# Changing a nanobody against photoactive yellow protein

The starting design is a 125-residue nanobody that sits on photoactive yellow protein, a bacterial light sensor, mainly through its CDR2 and CDR3 loops. All structures and binding effects described here are computed, and none was measured experimentally.

Starting nanobody: QVQLVESGGGSVQAGGSLRLSCAASGKTSSIQIVGWFRQAPGKEREGVAALYIKIEYTYYADSVKGRFTVSLDNAKNTVYLQMNSLKPEDTALYYCAAVRRLIREPLDPSLYDYWGQGTQVTVSA

Target: MNDQQPTAEALESITRMNEQQLDSLPFGAIRLDANGTILSYNHAESQLTGRDPKSVIGKNFFTDVAPCTNVQGFAGRFREGMARKQLHAIFPYRFDFKMAPRDVSVTLFYSQQTDSAWVFVREEKR

This is the structural model for those sequences.
């Protein structure tokens, strides 16, 4: 269980972090281009999913890396938000991991200030 | 260059509440994380809660989730630990600590650079 969600101001500050700072966050942070292509994939997300960041950069998050997210309630929210340049959606999601599926809190965020799109992933602990 | 001073400790009956304060002075604008730690006699220091100041993210030990809450008063450079539904096993010397970089393991005391002197919390049955 995440006990608190970041404000929009806090999310804006994350969009300005370099890769080393992103890799020091305790939760997943994935930067996407407008089409869902992965531009950045931090250490916490790598630990959660078991994926090497170098192996996923340049691939599409929704169609290639996490196809379970290619649904209206996830990829659809992203596409609609990017079309409007307004995106700050927070919702629960279940990633399907072998042996131990993980319940997470997903934040989709677009920053007009940095012209950047993000997926933040917080593991929900029982 | 950073000083931390805890206050608000004391004695309370089980089920009661206390609010601890961690007042920071000196070069406080560079602090990234404030953590709360506790140490009972004969035990190792353990992480209780942490606040990532800039991103407003809070992290709690399983043993205190739902009972303890961390908050920040920027104007006073003070971080609070609100402790509700206290149990005898919460009895310990409570410390606040700070670090000027982001860390992935916020409840690991070895990663924190600045420490307060501690404030005693005693919870009687």
């Amino acid at each position: 269980m995440n006990d608190q969600q970041p404000t929009a101001e806090a999310l804006e500050s994350i969009t300005r972090m370099n890769e080393q700072q992103l890799d020091s966050l305790p939760f997943g942070a994935i930067r996407l281009d407008a089409n869902g292509t992965i531009l950045s994939y931090n250490h916490a997300e790598s630990q959660l999913t078991g994926r090497d960041p170098k192996s996923v950069i340049g691939k599409n998050f929704f169609t290639d890396v996490a196809p379970c997210t290619n649904v209206q309630g996830f990829a659809g929210r992203f596409r609609e938000g990017m079309a409007r340049k307004q995106l700050h959606a927070i919702f629960p999601y279940r990633f399907d991991f072998k042996m131990a599926p993980r319940d997470v809190s997903v934040t989709l965020f677009y920053s007009q200030q940095t012209d950047s799109a993000w997926v933040f992933v917080r593991e929900e602990k029982r | 260059q950073v000083q931390l001073v805890e206050s608000g400790g004391g004695s309370v009956q089980a089920g009661g509440s206390l609010r601890l304060s961690c007042a920071a002075s000196g070069k406080t604008s560079s602090i990234q994380i404030v953590g709360w730690f506790r140490q009972a006699p004969g035990k190792e220091r353990e992480g209780v809660a942490a606040l990532y100041i800039k991103i407003e993210y809070t992290y709690y030990a399983d043993s205190v989730k739902g009972r303890f809450t961390v908050s920040l008063d920027n104007a006073k450079n003070t971080v609070y630990l609100q402790m509700n539904s206290l149990k005898p096993e919460d009895t310990a010397l409570y410390y606040c600590a700070a670090v000027r970089r982001l860390i992935r393991e916020p409840l690991d005391p070895s990663l924190y650079d600045y420490w307060g002197q501690g404030t005693q919390v005693t919870v009687s049955a």

Numbering is sequential along each chain and follows no antibody scheme. In CDR2, binder Tyr52 rests on target Pro26, and Ile55 lies against target Ile14 and Phe27. Binder Tyr57 meets target Pro26, Phe27 and Arg122 and hydrogen-bonds to Asn2. Binder Thr58 and framework Tyr60 touch target Gln4 and Asp3, respectively. In CDR3, Leu102 meets target Met17, while Arg104 lies along target Asp23, Ser24 and His43, hydrogen-bonding to the Asp23 backbone.

Each candidate is built from and compared with the reference, meaning the best design so far.

## Ile55→Val/Val99→Ile

Q: What comes of Ile55→Val in CDR2 with Val99→Ile in CDR3?

A: The candidate ranks higher and becomes the reference. The smaller Val55 keeps target Ile14 but lets go of Phe27, and binder Glu56 gains a hydrogen bond to the target Thr7 backbone. Position 99 has no steady contact either way. CDR2 may settle more favorably, but neither change can be credited alone.

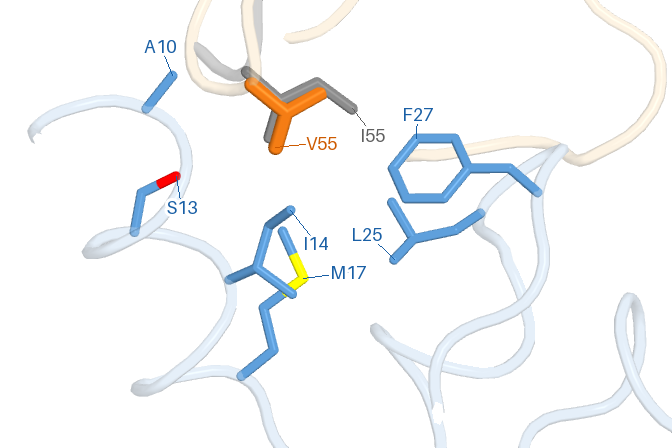
Ile55→Val near target Ile14, Leu25 and Phe27, with the old side chain gray, the new one orange and target residues blue. Here and below, any dashes link polar atoms that lie close in one sampled model; the text follows the consensus of the predictions, so the two can differ.

## Thr58→Pro/Arg104→Lys

Q: How does Thr58→Pro fare alongside Arg104→Lys?

A: It scores below the reference. Position 58 has no steady contact in either design. Lys104 stays against target Ser24 and His43 but loses the backbone hydrogen bonds to Asp23 and Ser24, while binder Tyr59 gains contact with target Pro26. Positive charge alone may not replace arginine's branched hydrogen-bonding group, though the proline could also contribute.

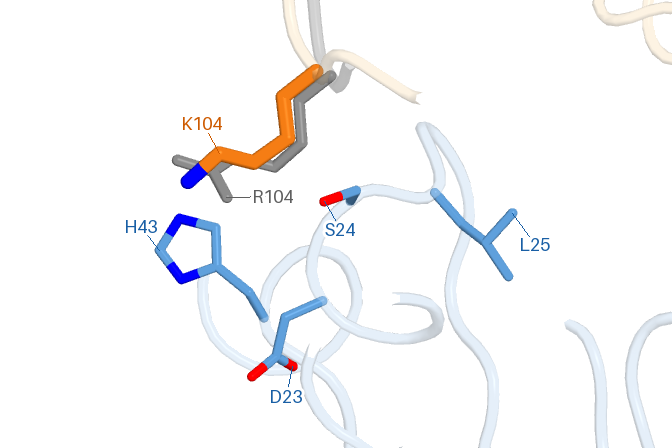
Arg104→Lys beside target Asp23, Ser24 and His43.

## Tyr52→Pro/Glu56→Trp

Q: What do Tyr52→Pro and Glu56→Trp do within CDR2?

A: They are predicted to weaken binding greatly. In the reference, Tyr52 covers target Pro26, while Glu56 hydrogen-bonds to target Thr7 and touches Ala10. The candidate cannot be placed reliably. Proline removes an aromatic ring and tryptophan replaces a hydrogen-bond acceptor with bulk, so either could be responsible.

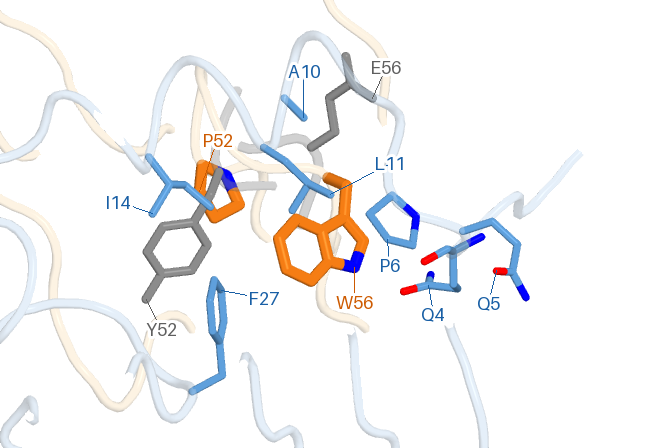
Glu56→Trp and Tyr52→Pro with target Gln4, Pro6, Ala10 and Phe27.

## Val55→Phe/Tyr57→Glu

Q: What if Val55→Phe adds a ring while Tyr57→Glu exchanges one for an acid?

A: This candidate ranks far lower. Phe55 reaches target Ala10, Ile14, Leu25 and Phe27, and binder Lys54 also meets Ala10. Glu57 keeps tyrosine's partners and forms a salt bridge with target Arg122. However, binder Glu56 loses its hold on target Thr7. The added contacts apparently cannot repay the loss of those hydrogen bonds, the tyrosine ring, or both.

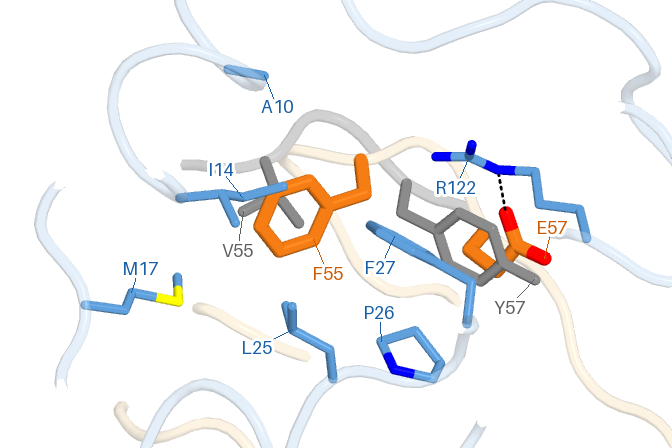
Val55→Phe and Tyr57→Glu among target Ile14, Pro26, Phe27 and Arg122.

## Pro106→Gly

Q: Does Pro106→Gly in CDR3 make a difference?

A: The predicted effect is positive, and Gly106 joins the reference. Neither residue has a steady target contact, but binder Val55 now also meets target Leu25. Glycine frees a backbone that proline restrains, so the benefit may come indirectly from how the nanobody settles.

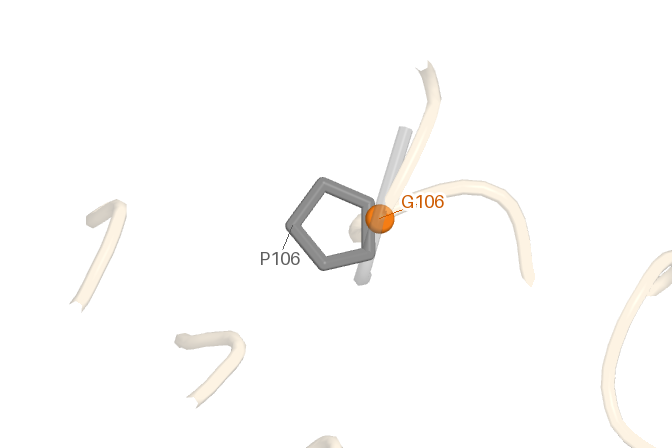
Pro106→Gly, with no target residue near enough to draw.

## Arg104→Val

Q: How does Arg104→Val compare with the reference?

A: It scores far below. Arg104 hydrogen-bonds to target His43 and the Asp23 backbone, and its own backbone pairs with that of target Ser24. Valine only rests against Ser24. A short, nonpolar side chain seems unable to serve this polar site.

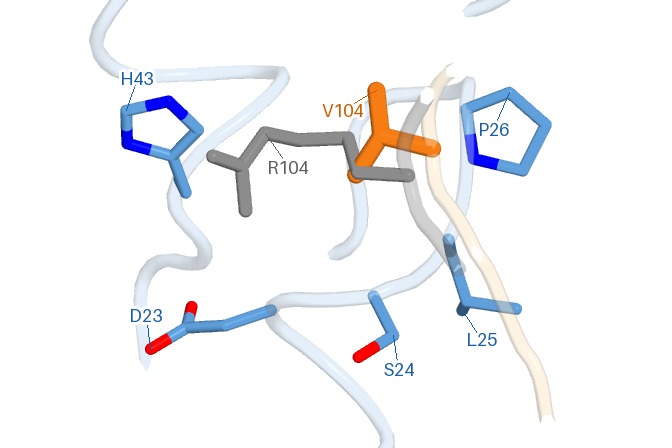
Arg104→Val near target Asp23, Ser24 and His43.

## Tyr52→His

Q: What follows from the ring swap Tyr52→His?

A: The predicted effect is strongly negative. Tyr52 lies on target Pro26, whereas the histidine candidate has no dependable binding position. Aromatic rings often stack well on proline, and the smaller, more polar histidine may do this less well here.

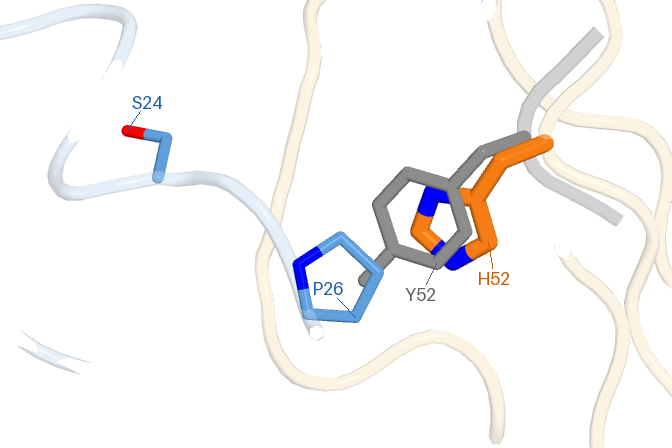
Tyr52→His beside target Ser24 and Pro26.

## Ile103→Leu/Arg104→Glu

Q: Where does Ile103→Leu with the charge reversal Arg104→Glu rank?

A: It ranks much lower. Position 103 only grazes target Ser24, before and after. Glu104 keeps hydrogen bonds with target Ser24 and His43, but loses the Asp23 bond and the close fit against His43. Glutamate cannot donate a hydrogen bond to a backbone carbonyl, which plausibly explains part of the drop.

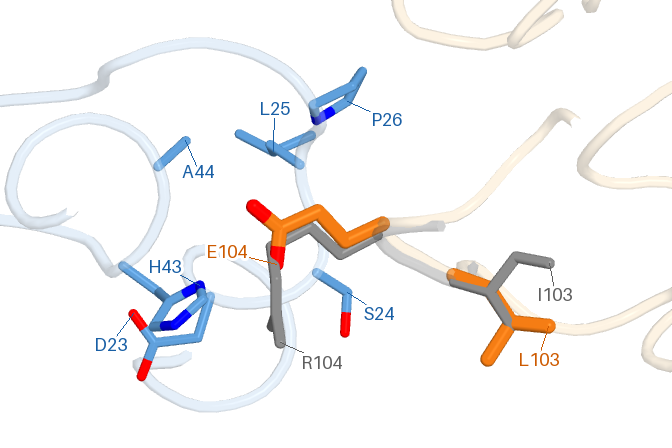
Arg104→Glu and Ile103→Leu with target Asp23, Ser24 and His43.

## Glu56→Tyr

Q: What does Glu56→Tyr do by itself?

A: Binding is predicted to weaken sharply. Glu56 touches target Ala10 and hydrogen-bonds to both the backbone and side chain of Thr7. Tyrosine trades all this for contact with target Gln4, and binder Val55 loses target Leu25. The carboxylate appears to anchor this part of CDR2.

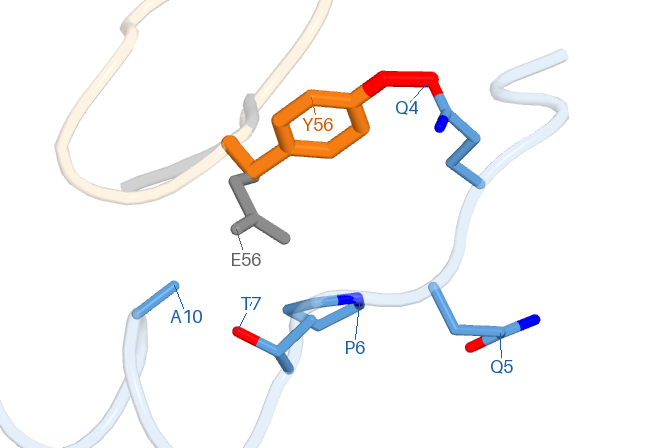
Glu56→Tyr near target Gln4, Thr7 and Ala10.

## Glu56→Leu/Tyr57→Glu

Q: What if Glu56→Leu and Tyr57→Glu move the acid along by one position?

A: The candidate scores far below the reference, and its placement is uncertain. Leucine's side chain cannot hydrogen-bond to target Thr7, and glutamate offers no ring to target Pro26, Phe27 and Arg122. Both losses may matter.

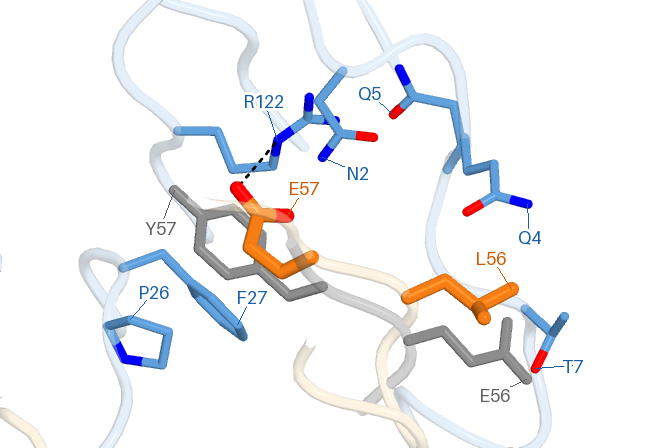
Tyr57→Glu and Glu56→Leu with target Thr7, Pro26, Phe27 and Arg122.

## Tyr57→Leu

Q: How does the single change Tyr57→Leu fare?

A: Its predicted effect is large and negative. Tyrosine spans target Pro26, Phe27 and Arg122, but with leucine no reliable complex emerges. Hydrophobicity alone seems insufficient, suggesting that tyrosine's flat ring, reach or hydroxyl matters.

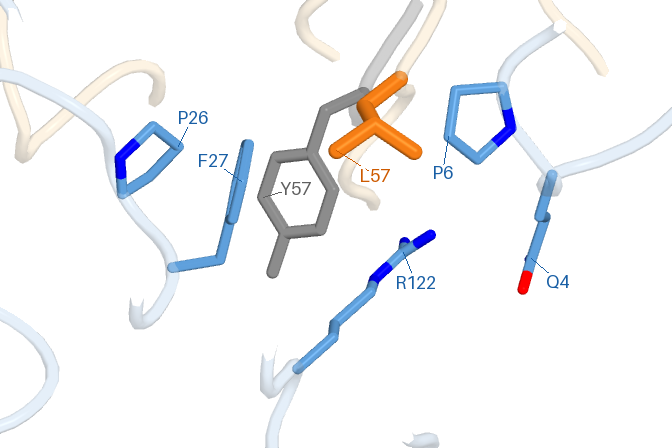
Tyr57→Leu beside target Pro26, Phe27 and Arg122.

## Leu102→Gln

Q: What happens when Leu102→Gln puts an amide into CDR3?

A: The candidate ranks lower. Gln102 gives up leucine's contact with target Met17, instead touching Ser24 and hydrogen-bonding to the Gln21 backbone. Nonpolar contact with methionine may be worth more than a hydrogen bond that must compete with water.

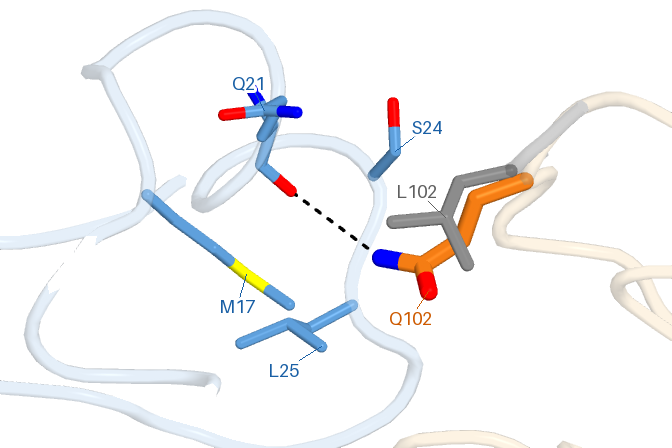
Leu102→Gln near target Met17, Gln21 and Ser24.

## Tyr57→Arg/Arg104→Lys

Q: What is the effect of pairing Tyr57→Arg with Arg104→Lys?

A: The pair is predicted to weaken binding greatly. It replaces both the ring against target Pro26, Phe27 and Arg122 and the arginine bonded to target Asp23, Ser24 and His43. The new contacts are too uncertain to read, though disturbing both loops is a plausible cause.

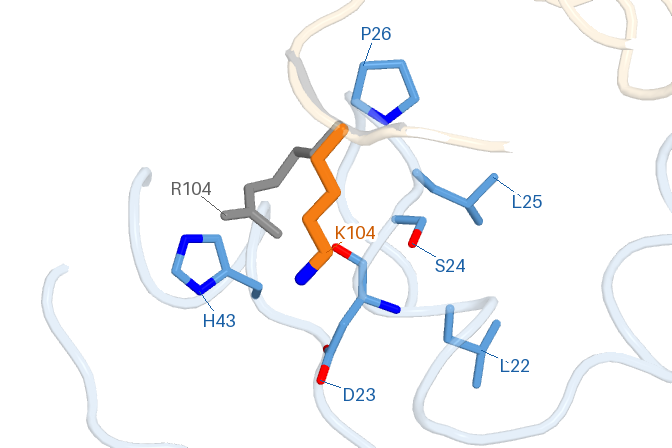
Arg104→Lys laid onto the earlier design's pose, near target Asp23, Ser24 and His43.

## Tyr59→Leu/Ile103→His

Q: How do Tyr59→Leu in CDR2 and Ile103→His in CDR3 fare together?

A: They score above the reference, and both are carried forward. Leu59 rests against target Pro26, whereas Tyr59 has no steady contact in the outgoing reference. His103, like isoleucine, merely brushes target Ser24. Fuller coverage of Pro26 may explain the gain, but neither change is tested alone.

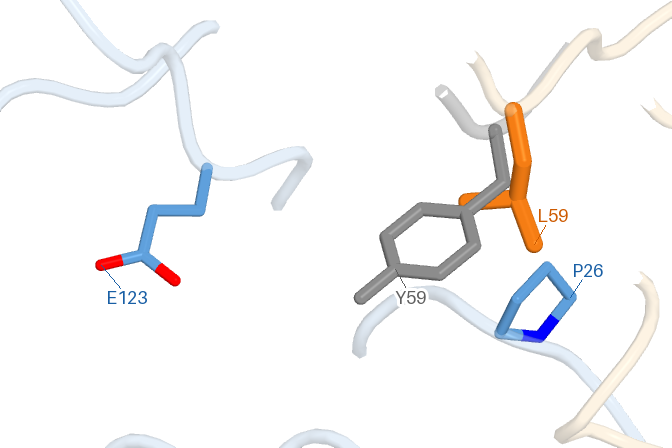
Tyr59→Leu with target Pro26 and Glu123.

## Tyr57→Lys/Leu102→Ile

Q: Where does Tyr57→Lys with Leu102→Ile stand?

A: It ranks far lower, with no trustworthy placement. Lysine removes the ring and could bring like charges together near target Arg122, while isoleucine reshapes the side chain that meets target Met17. Their separate effects are unknown.

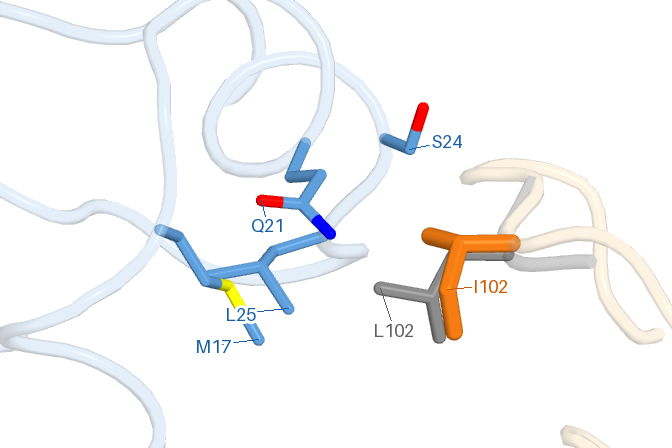
Leu102→Ile laid onto the earlier design's pose, near target Met17, Gln21 and Leu25.

## Tyr57→Leu/Leu59→Lys

Q: What results from Tyr57→Leu combined with Leu59→Lys?

A: The predicted effect is strongly negative. Leu57 still meets target Pro26, Phe27 and Arg122, and Lys59 still meets Pro26. These unchanged partners do not explain the drop, although it agrees with the result for Tyr57→Leu alone.

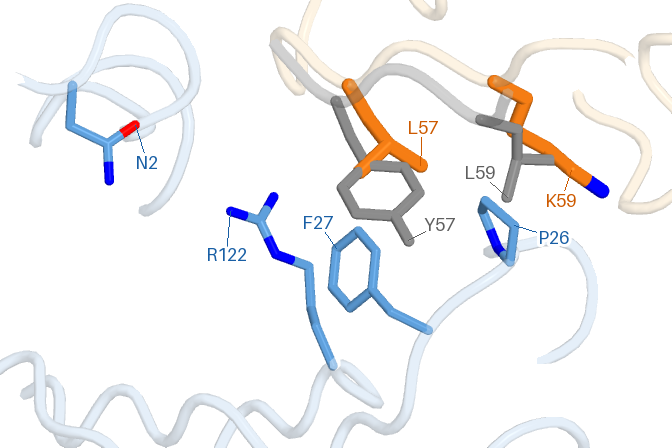
Tyr57→Leu and Leu59→Lys beside target Pro26, Phe27 and Arg122.

## Tyr52→Gln/His103→Asp

Q: How does the design respond to Tyr52→Gln and His103→Asp?

A: It scores far below the reference and cannot be positioned with confidence. Glutamine removes the ring on target Pro26, and aspartate puts a charge at a position that only skims target Ser24. Loss of tyrosine would fit the other results at position 52, but aspartate may contribute.

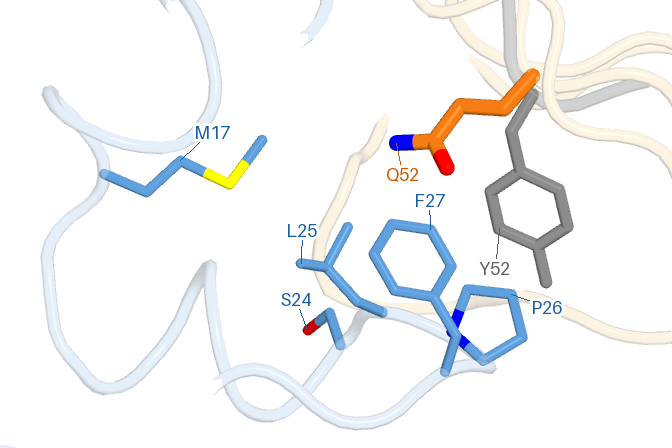
Tyr52→Gln laid onto the earlier design's pose, near target Ser24, Pro26 and Phe27.

## The overall best design

The best design carries Ile55→Val/Tyr59→Leu/Val99→Ile/Ile103→His/Pro106→Gly and ranks far higher than the start. Its interface is confidently predicted and includes a salt bridge from binder framework Asp62 to target Lys125.

Final nanobody: QVQLVESGGGSVQAGGSLRLSCAASGKTSSIQIVGWFRQAPGKEREGVAALYIKVEYTLYADSVKGRFTVSLDNAKNTVYLQMNSLKPEDTALYYCAAIRRLHREGLDPSLYDYWGQGTQVTVSA

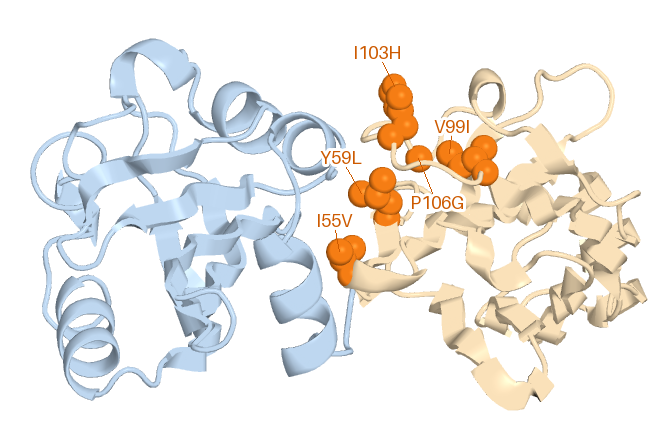
The whole final complex, with the target pale blue, the binder pale orange and side chains that differ from the start as orange spheres.

## What this target wants from a binder

The predictions favor a binder that covers the nonpolar surface around target Pro26 and Phe27. That calls for tyrosines at binder positions 52 and 57, with compact Val55 against target Ile14, Leu25 and Phe27, and Leu102 against target Met17. Binder Leu59 adds contact with Pro26, though it and Val55 are each favored only as part of a pair.

They also favor two polar anchors: binder Glu56 accepting hydrogen bonds from target Thr7, and binder Arg104 bonding to target Asp23, Ser24 and His43. Away from the contact surface, glycine is preferred to proline at binder position 106.

The changes to avoid are replacements of Tyr52, Glu56, Tyr57 or Arg104, since every candidate that alters one ranks lower, and a polar side chain such as glutamine at 102. In these predictions, a new salt bridge, hydrogen bond or larger ring does not pay off when it comes at the cost of those existing interactions.